Biochemist: The target is a UspA domain-containing protein from Burkholderiaceae.

Target sequence: MTTLSHMLLLYDGTAESQAALSRCKQLSLALKAHVDVVSVVDPDSANANCAGMLSELAYAYLEELGRRTLSTAVDELIQHGVTAHGYLSVGCKADAIFRHAVSSPPDIVVIGHRLQRGLARWWRERPVHVDLADRLRGSTIVTVTLPDA

Starting minibinder sequence: MSLSEMLIIIALGLPSPTAFELMLEMAQKAGFSEEEKKQIAEALEKYYGPQEGFEEKLKKYGIIN

A model of the two together, with the target as the first chain:
């Protein structure tokens, strides 16, 4: 009997995170692992994009969005017989995953990624798995890559 | 909630079906006038169209007739 395997899934409702959820489901069933699902909201970034106009209402919207997004992933895992727990976190995705990993260390982290073909997107946003590789050295990170839209 | 608050939330342009459904739910519950709904529908099309079932969802939530 192997010890319990622990997986962490980043899920934000995008197509690439849905692909990651599907792969995480397959892996968790094969490994008999439990899954911590982390959904992240970044209200400060959203508020900055709107010049501070999205005060309490935007935060309430983003929090409810995060909660519903998280429930979708957890419910799908449970429906397929996977032990899963959901965690809603605030801040950037890499920070949220790192904080969770410190408190509840996973064996495997599963992340979705969309293949980018243009350079402009590289200058504005770093892919989450790159940030995680810098911060979670020695961790097993599984990236599920969708082709360009 | 005011029309301008709703338009700002729509302009976030978050790329998930859950975000779209939640915005429609909020707009429905707020009880906007028909004139305000026209502006809301226009903004939703700008940031969330074209997609499958777009018009059907706007009708479902009472944003268009």
């Amino acid at each position: 009997m192997t010890t319990l395997s622990h997986m962490l899934l980043l899920y934000d409702g995008t197509a690439e995170s849905q692909a990651a959820l599907s792969r995480c489901k397959q892996l968790s069933l094969a490994l008999k692992a439990h899954v911590d699902v982390v959904s992240v909201v970044d209200p400060d970034s959203a508020n900055a994009n709107c010049a501070g106009m999205l005060s309490e209402l935007a935060y309430a919207y983003l929090e409810e969005l995060g909660r519903r997004t998280l429930s979708t992933a957890v419910d799908e895992l449970i429906q397929h017989g996977v032990t899963a727990h959901g965690y809603l976190s605030v801040g950037c995705k890499a920070d949220a995953i790192f904080r969770h990993a410190v408190s509840s260390p996973p064996d495997i982290v599963v992340i979705g990624h969309r293949l980018q073909r243009g350079l402009a997107r590289w200058w504005r946003e770093r892919p989450v798995h790159v940030d995680l590789a810098d911060r979670l050295r020695g961790s097993t990170i599984v990236t599920v890559t969708l082709p360009d839209a | 909630m005011s029309l301008s608050e709703m338009l700002i939330i729509i302009a976030l342009g978050l790329p998930s079906p859950t975000a779209f459904e939640l915005m429609l739910e909020m707009a429905q519950k707020a009880g906007f006038s028909e004139e305000e709904k026209k502006q809301i529908a226009e903004a939703l099309e700008k940031y969330y169209g074209p997609q499958e079932g777009f018009e059907e969802k706007l009708k479902k939530y009472g944003i268009i007739n």

Structural biologist: Every structure and outcome here is computed rather than measured, with effects judged by comparing predicted interfaces.

Biochemist: The first trial is I to D at position 8, in the binder's first helix. What happens?

Structural biologist: Computed binding is about the same, so the starting design stays. I8 rests against target M53, while aspartate finds no lasting partner, suggesting that this hydrophobic contact is dispensable.

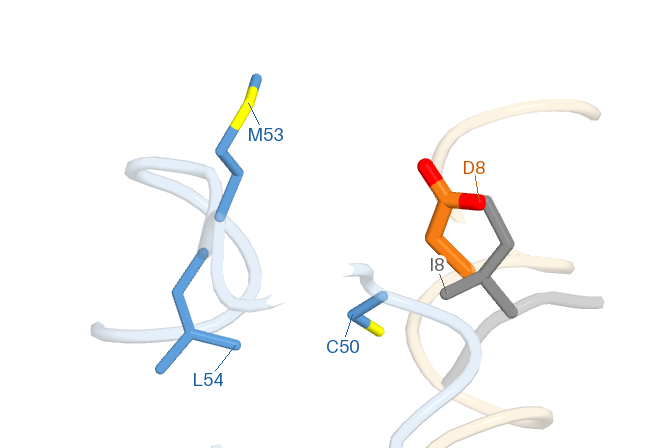
I to D at position 8, with the old side chain gray, the new one orange, and target C50, M53 and L54 blue. Only one of the repeated predictions is pictured each time, with dashes for its possible hydrogen bonds; only those that persist from model to model count as bonds in the text.

Biochemist: What about I to P at position 8 with E to S at position 25?

Structural biologist: That ranks worse. P8 only grazes target C50, serine gives up the second helix's salt bridge to target R68, and binder L14 loses target Y61. The missing charge or a proline-distorted helix could be responsible.

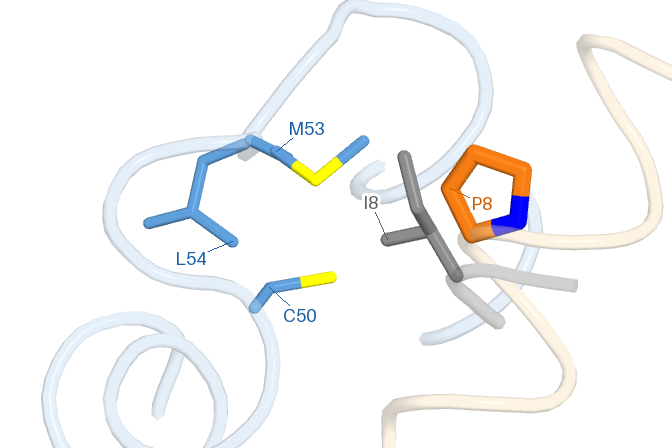
I to P at position 8, with target C50, M53 and L54.

Biochemist: And I to P at position 9?

Structural biologist: It is expected to hurt badly. I9 lies against target L57 and Y61, and with proline the binder cannot be placed reliably. Proline probably both removes that packing and disrupts the first helix's backbone hydrogen bonds.

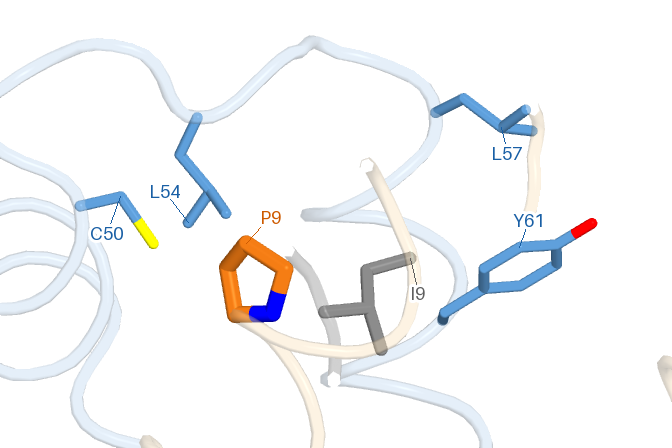
I to P at position 9, with target L57 and Y61.

Biochemist: Next is E to L at position 5 with P to N at position 15.

Structural biologist: Computed binding goes down. Position 5 still meets target L57, and loop position 15 still skims target T14. Binder L14 gains target L65, but binder A19 loses its backbone hydrogen bond to target Y61, perhaps because the loop loosens without proline. Neither substitution is isolated.

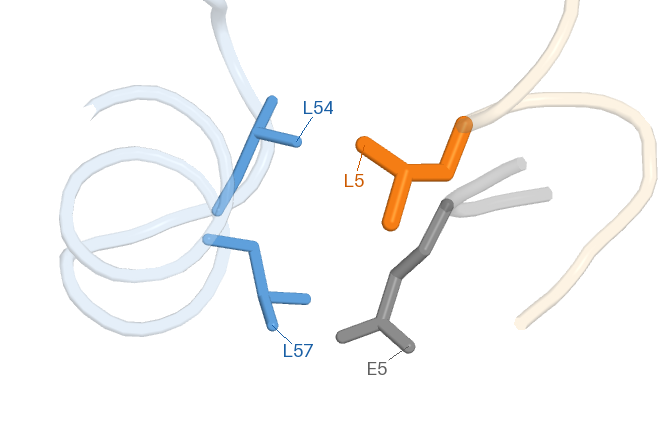
E to L at position 5, with target L54 and L57.

Biochemist: What does T to A at position 18 do?

Structural biologist: The design ranks far worse. T18, early in the second helix, sits against target L65 and R68, and alanine leaves the binding arrangement uncertain. A lone methyl group may offer too little contact here.

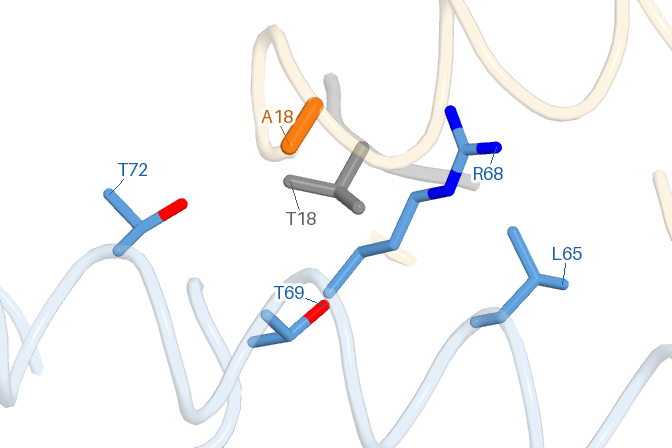
T to A at position 18, with target L65 and R68.

Biochemist: How about I to F at position 9 with M to L at position 26?

Structural biologist: This is expected to be a weaker binder. F9 meets target L62 instead of L57 and Y61, while L26 keeps target Y61. Binder M1 and L14 lose contacts too, and A19 loses its hydrogen bond. The bulky ring may shift the interface, though L26 could contribute.

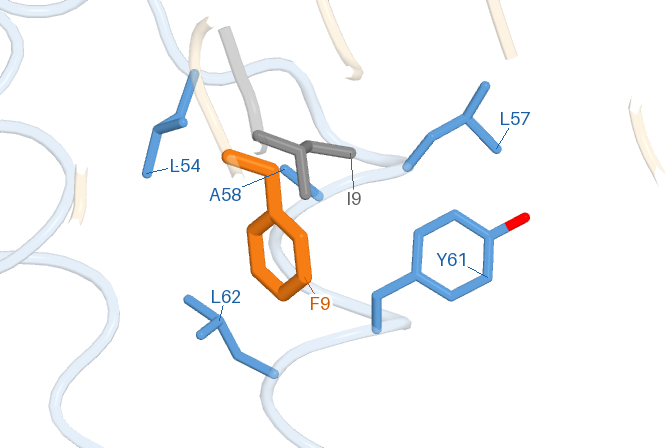
I to F at position 9, with target L57, Y61 and L62.

Biochemist: And A to R at position 19?

Structural biologist: Computed binding goes down sharply. A19 nestles against target L65 while its backbone hydrogen bonds to target Y61. With arginine no dependable complex emerges, probably because a long, charged side chain cannot fit there.

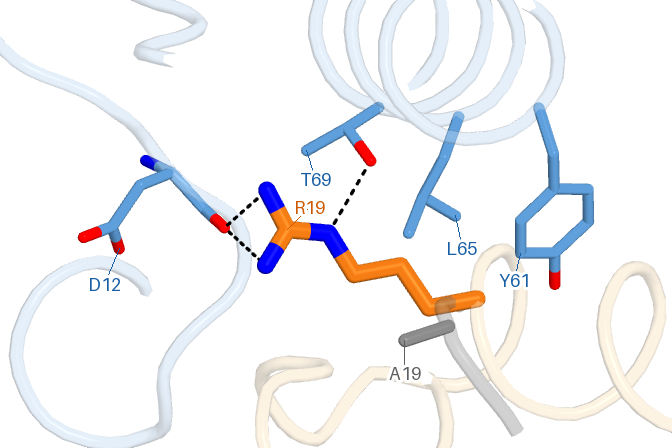
A to R at position 19, with target Y61 and L65.

Biochemist: What comes of T to E at position 18?

Structural biologist: It is expected to help, and this becomes the best design so far. Where threonine meets target L65 and R68, glutamate reaches T69 and hydrogen bonds to T72. That longer polar reach seems to outweigh binder L14 losing target Y61.

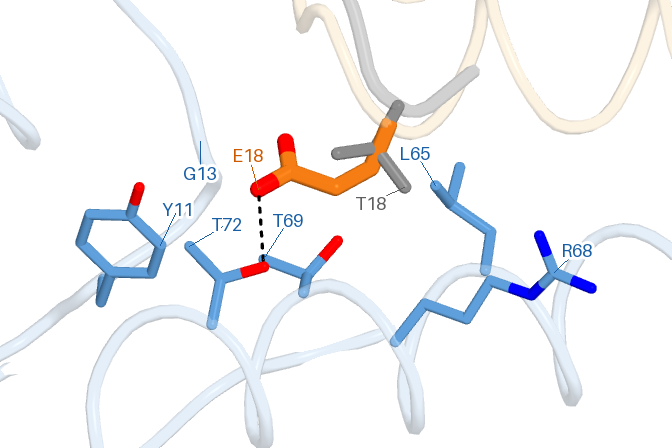
T to E at position 18, with target L65, R68, T69 and T72.

Biochemist: Then P to W at position 17 with E to T at position 18?

Structural biologist: The pair ranks far worse. P17 brushes target G13 and Q18, whereas tryptophan has no stable partner. T18 returns to target L65 and R68, surrendering the T72 hydrogen bond. The first helix also rearranges its contacts, with binder L12 losing target Y61. Undoing the previous gain probably explains part of the drop.

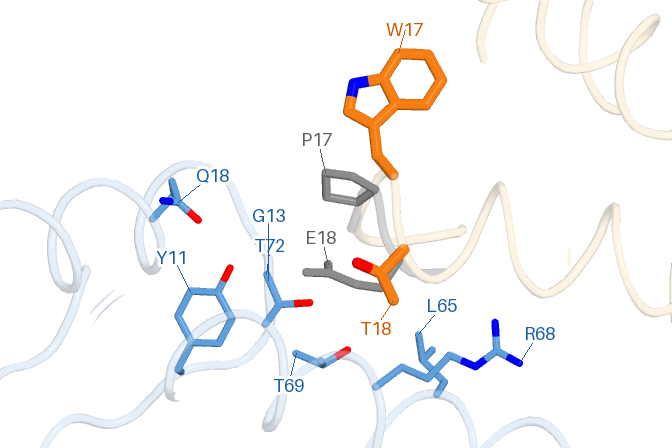
P to W at position 17 and E to T at position 18, with target G13, Q18, R68 and T72.

Biochemist: What about S to M at position 16 with L to Y at position 22?

Structural biologist: They are expected to hurt greatly. S16 sits against target G13, and L22 among target Y61, E64 and L65. With both enlarged, the binder's placement is unreliable, and crowding at either site could explain it.

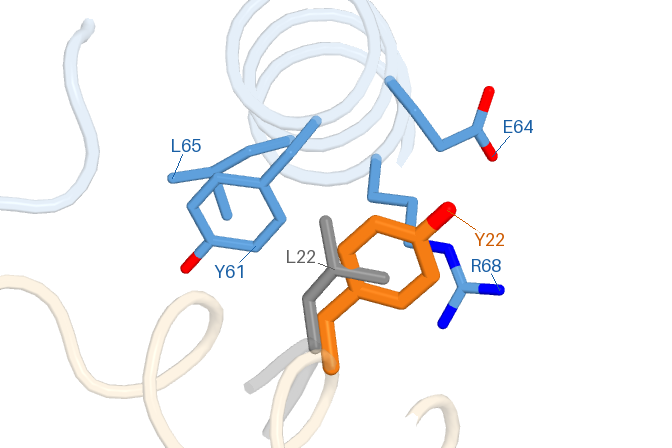
L to Y at position 22, with target Y61, E64 and L65.

Biochemist: Next, L to I at position 12 with M to S at position 23.

Structural biologist: Computed binding goes up, and both substitutions are carried forward. I12 keeps leucine's contacts with target L54 and Y61 and adds A46 and L62, while S23 largely withdraws from target Y61. Binder I9, L14 and E18 gain target L57, D12 and R68 respectively, although A19 loses its hydrogen bond. The surfaces may fit more snugly, but the credit cannot be divided.

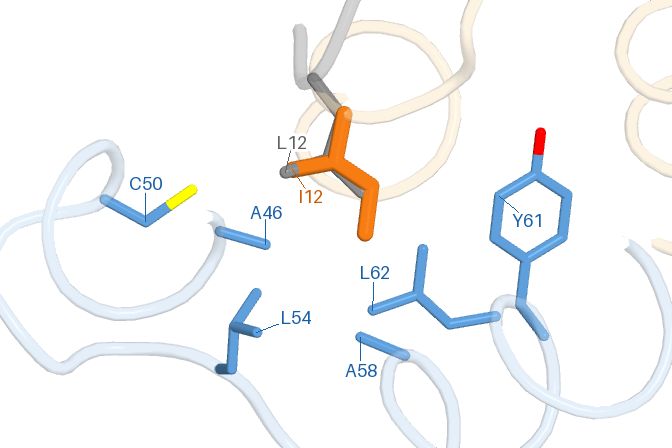
L to I at position 12, with target A46, L54, Y61 and L62.

Biochemist: And E to P at position 25?

Structural biologist: That is expected to be a much weaker binder. Proline cannot replace E25's salt bridge with target R68, and no convincing complex is predicted. It probably kinks the second helix as well.

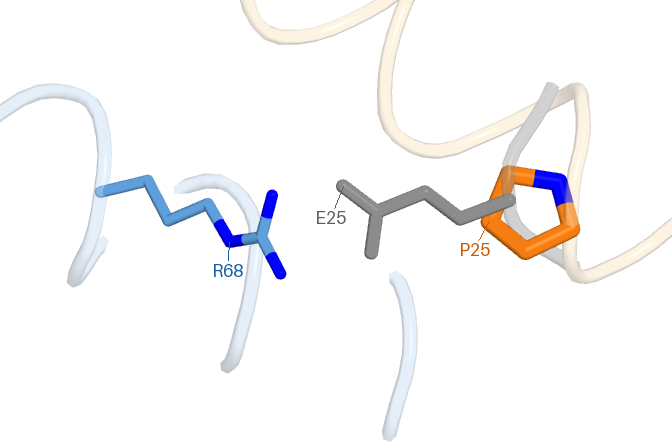
E to P at position 25, with target R68.

Biochemist: How does M to Y at position 26 with P to D at position 50 fare?

Structural biologist: It ranks better, so both join the best design so far. Y26 lies against target Y61, as methionine does, and binder S23 and the A19 backbone now hydrogen bond to that same target tyrosine. E18 also settles against target T72. Loop position 50 has no lasting target contact either way, so the new aromatic ring is the likelier cause, though it is not tested alone.

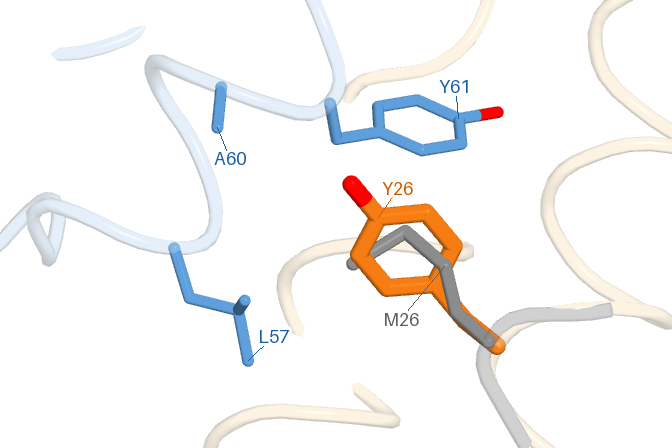
M to Y at position 26, with target L57, A60 and Y61.

Biochemist: What about I to L at position 12?

Structural biologist: The ranking is essentially unchanged, and I12 stays. Leucine keeps target L54, A58 and L62 but loses Y61. Either side chain seems to suit this hydrophobic patch, which cautions against crediting isoleucine alone for the earlier gain.

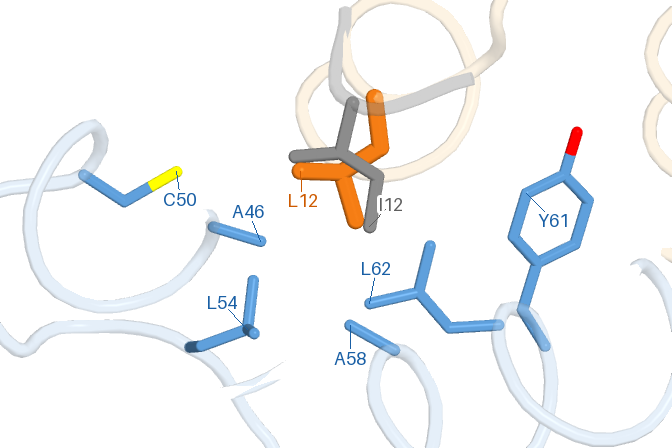
I to L at position 12, with target L54, A58, Y61 and L62.

Biochemist: And L to F at position 14 with E to K at position 18?

Structural biologist: Computed binding goes down steeply. F14 lets go of target D12, and its loop neighbours P15 and S16 lose target T14 and G13, despite new contacts nearby. K18 loses target T69 and T72, keeping only R68, whose positive charge may repel it. Either substitution could do the damage.

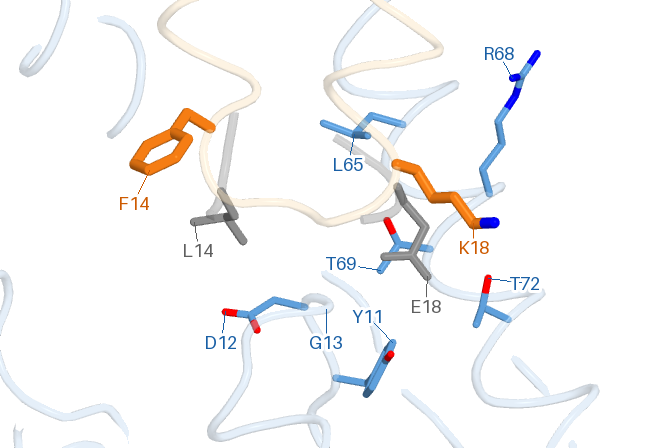
L to F at position 14 and E to K at position 18, with target D12, R68, T69 and T72.

Biochemist: Then I to T at position 9 with S to G at position 23?

Structural biologist: Together they are expected to hurt. The smaller, more polar T9 keeps target Y61 but loses L57 and A58. Glycine lacks the serine hydroxyl, and the hydrogen bond from position 23 to target Y61 disappears. Both losses plausibly matter.

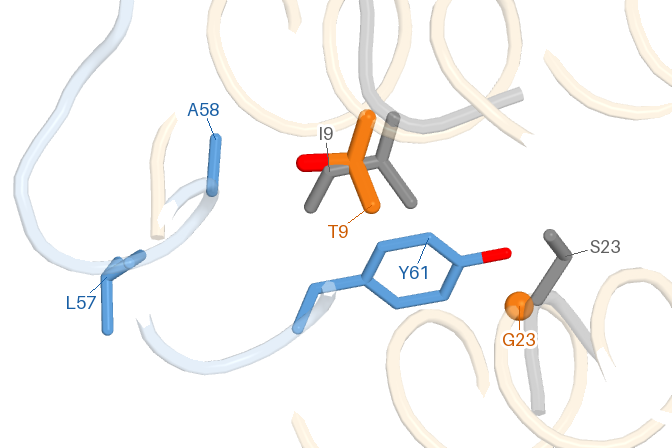
I to T at position 9 and S to G at position 23, with target L57, A58 and Y61.

Biochemist: What does S to A at position 16 do?

Structural biologist: It ranks worse. Both residues contact target G13, so the contacts do not explain this. The serine hydroxyl might stabilize the start of the binder's second helix.

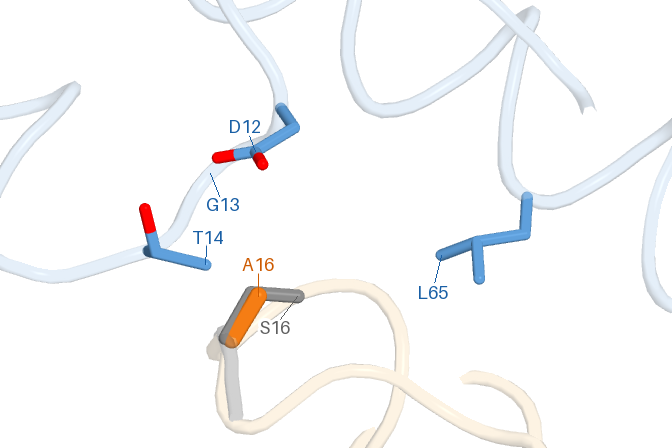
S to A at position 16, with target D12, G13 and T14.

Biochemist: How about E to L at position 5 with L to W at position 22?

Structural biologist: A far weaker binder is expected, with no well-defined position on the target. E5 only grazes target S55, whereas L22 fits among target Y61, E64 and L65. An oversized tryptophan is the likelier cause, though the trial does not separate the two.

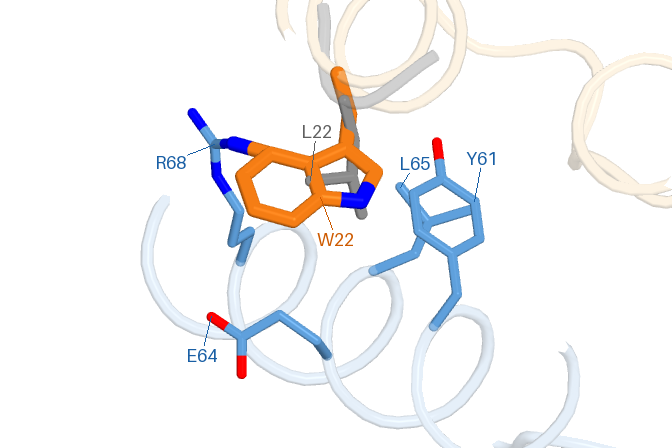
L to W at position 22, with target Y61, E64 and L65.

Biochemist: And I to Q at position 12 with L to V at position 22?

Structural biologist: Computed binding goes down a long way. Q12 abandons target L54, A58, Y61 and L62 for N49, while V22 keeps leucine's partners and adds target R68. Binder E5 and I8 gain contacts, but I9 loses target L57 and A19 its hydrogen bond. A polar amide probably suits the hydrophobic patch poorly, though valine may share the blame.

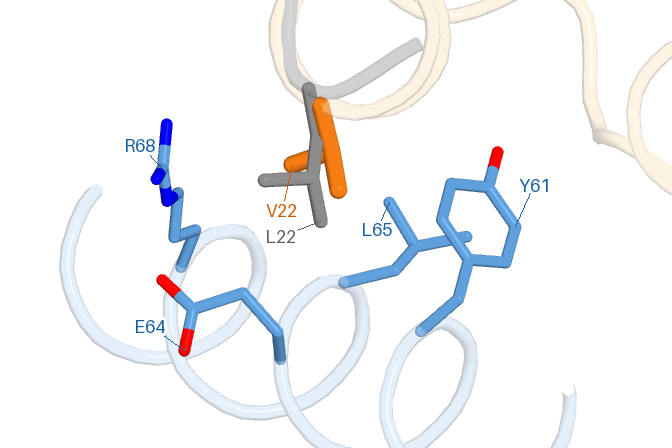
L to V at position 22, with target Y61, E64, L65 and R68.

Biochemist: Which design is best overall?

Structural biologist: The one carrying L to I at position 12, T to E at position 18, M to S at position 23, M to Y at position 26 and P to D at position 50. It ranks far better than the start, and its interface is predicted with confidence.

Final sequence: MSLSEMLIIIAIGLPSPEAFELSLEYAQKAGFSEEEKKQIAEALEKYYGDQEGFEEKLKKYGIIN

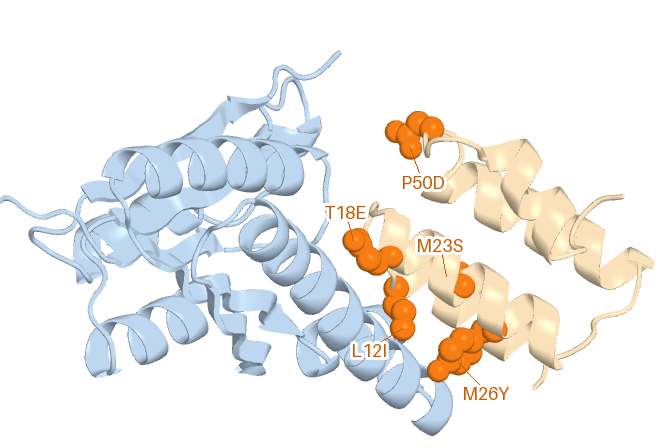
The final complex, with the target pale blue, the binder pale orange and side chains that differ from the start as orange spheres.

Biochemist: So what does this target want from a binder?

Structural biologist: The predictions favor surrounding target Y61. From the first helix, binder I9 and an isoleucine or leucine at position 12 cover the hydrophobic patch it forms with target L54, L57, A58 and L62. From the second, binder L22 and Y26 lie against it, while S23 and the backbone of a small A19 supply hydrogen bonds.

Beside that core, they favor glutamate at binder position 18 to reach target T72, and at position 25 to pair with target R68. Binder L14, P15 and S16 follow the target's loop from D12 to T14, with serine preferred over alanine at position 16. Binder position 8 tolerates aspartate.

They disfavor new prolines within the binder's helices, arginine at position 19 and alanine at position 18. With less certainty, since these come only from paired substitutions, they also argue against aromatic rings at positions 9, 14 and 22, polar side chains at positions 9 and 12, and lysine at position 18.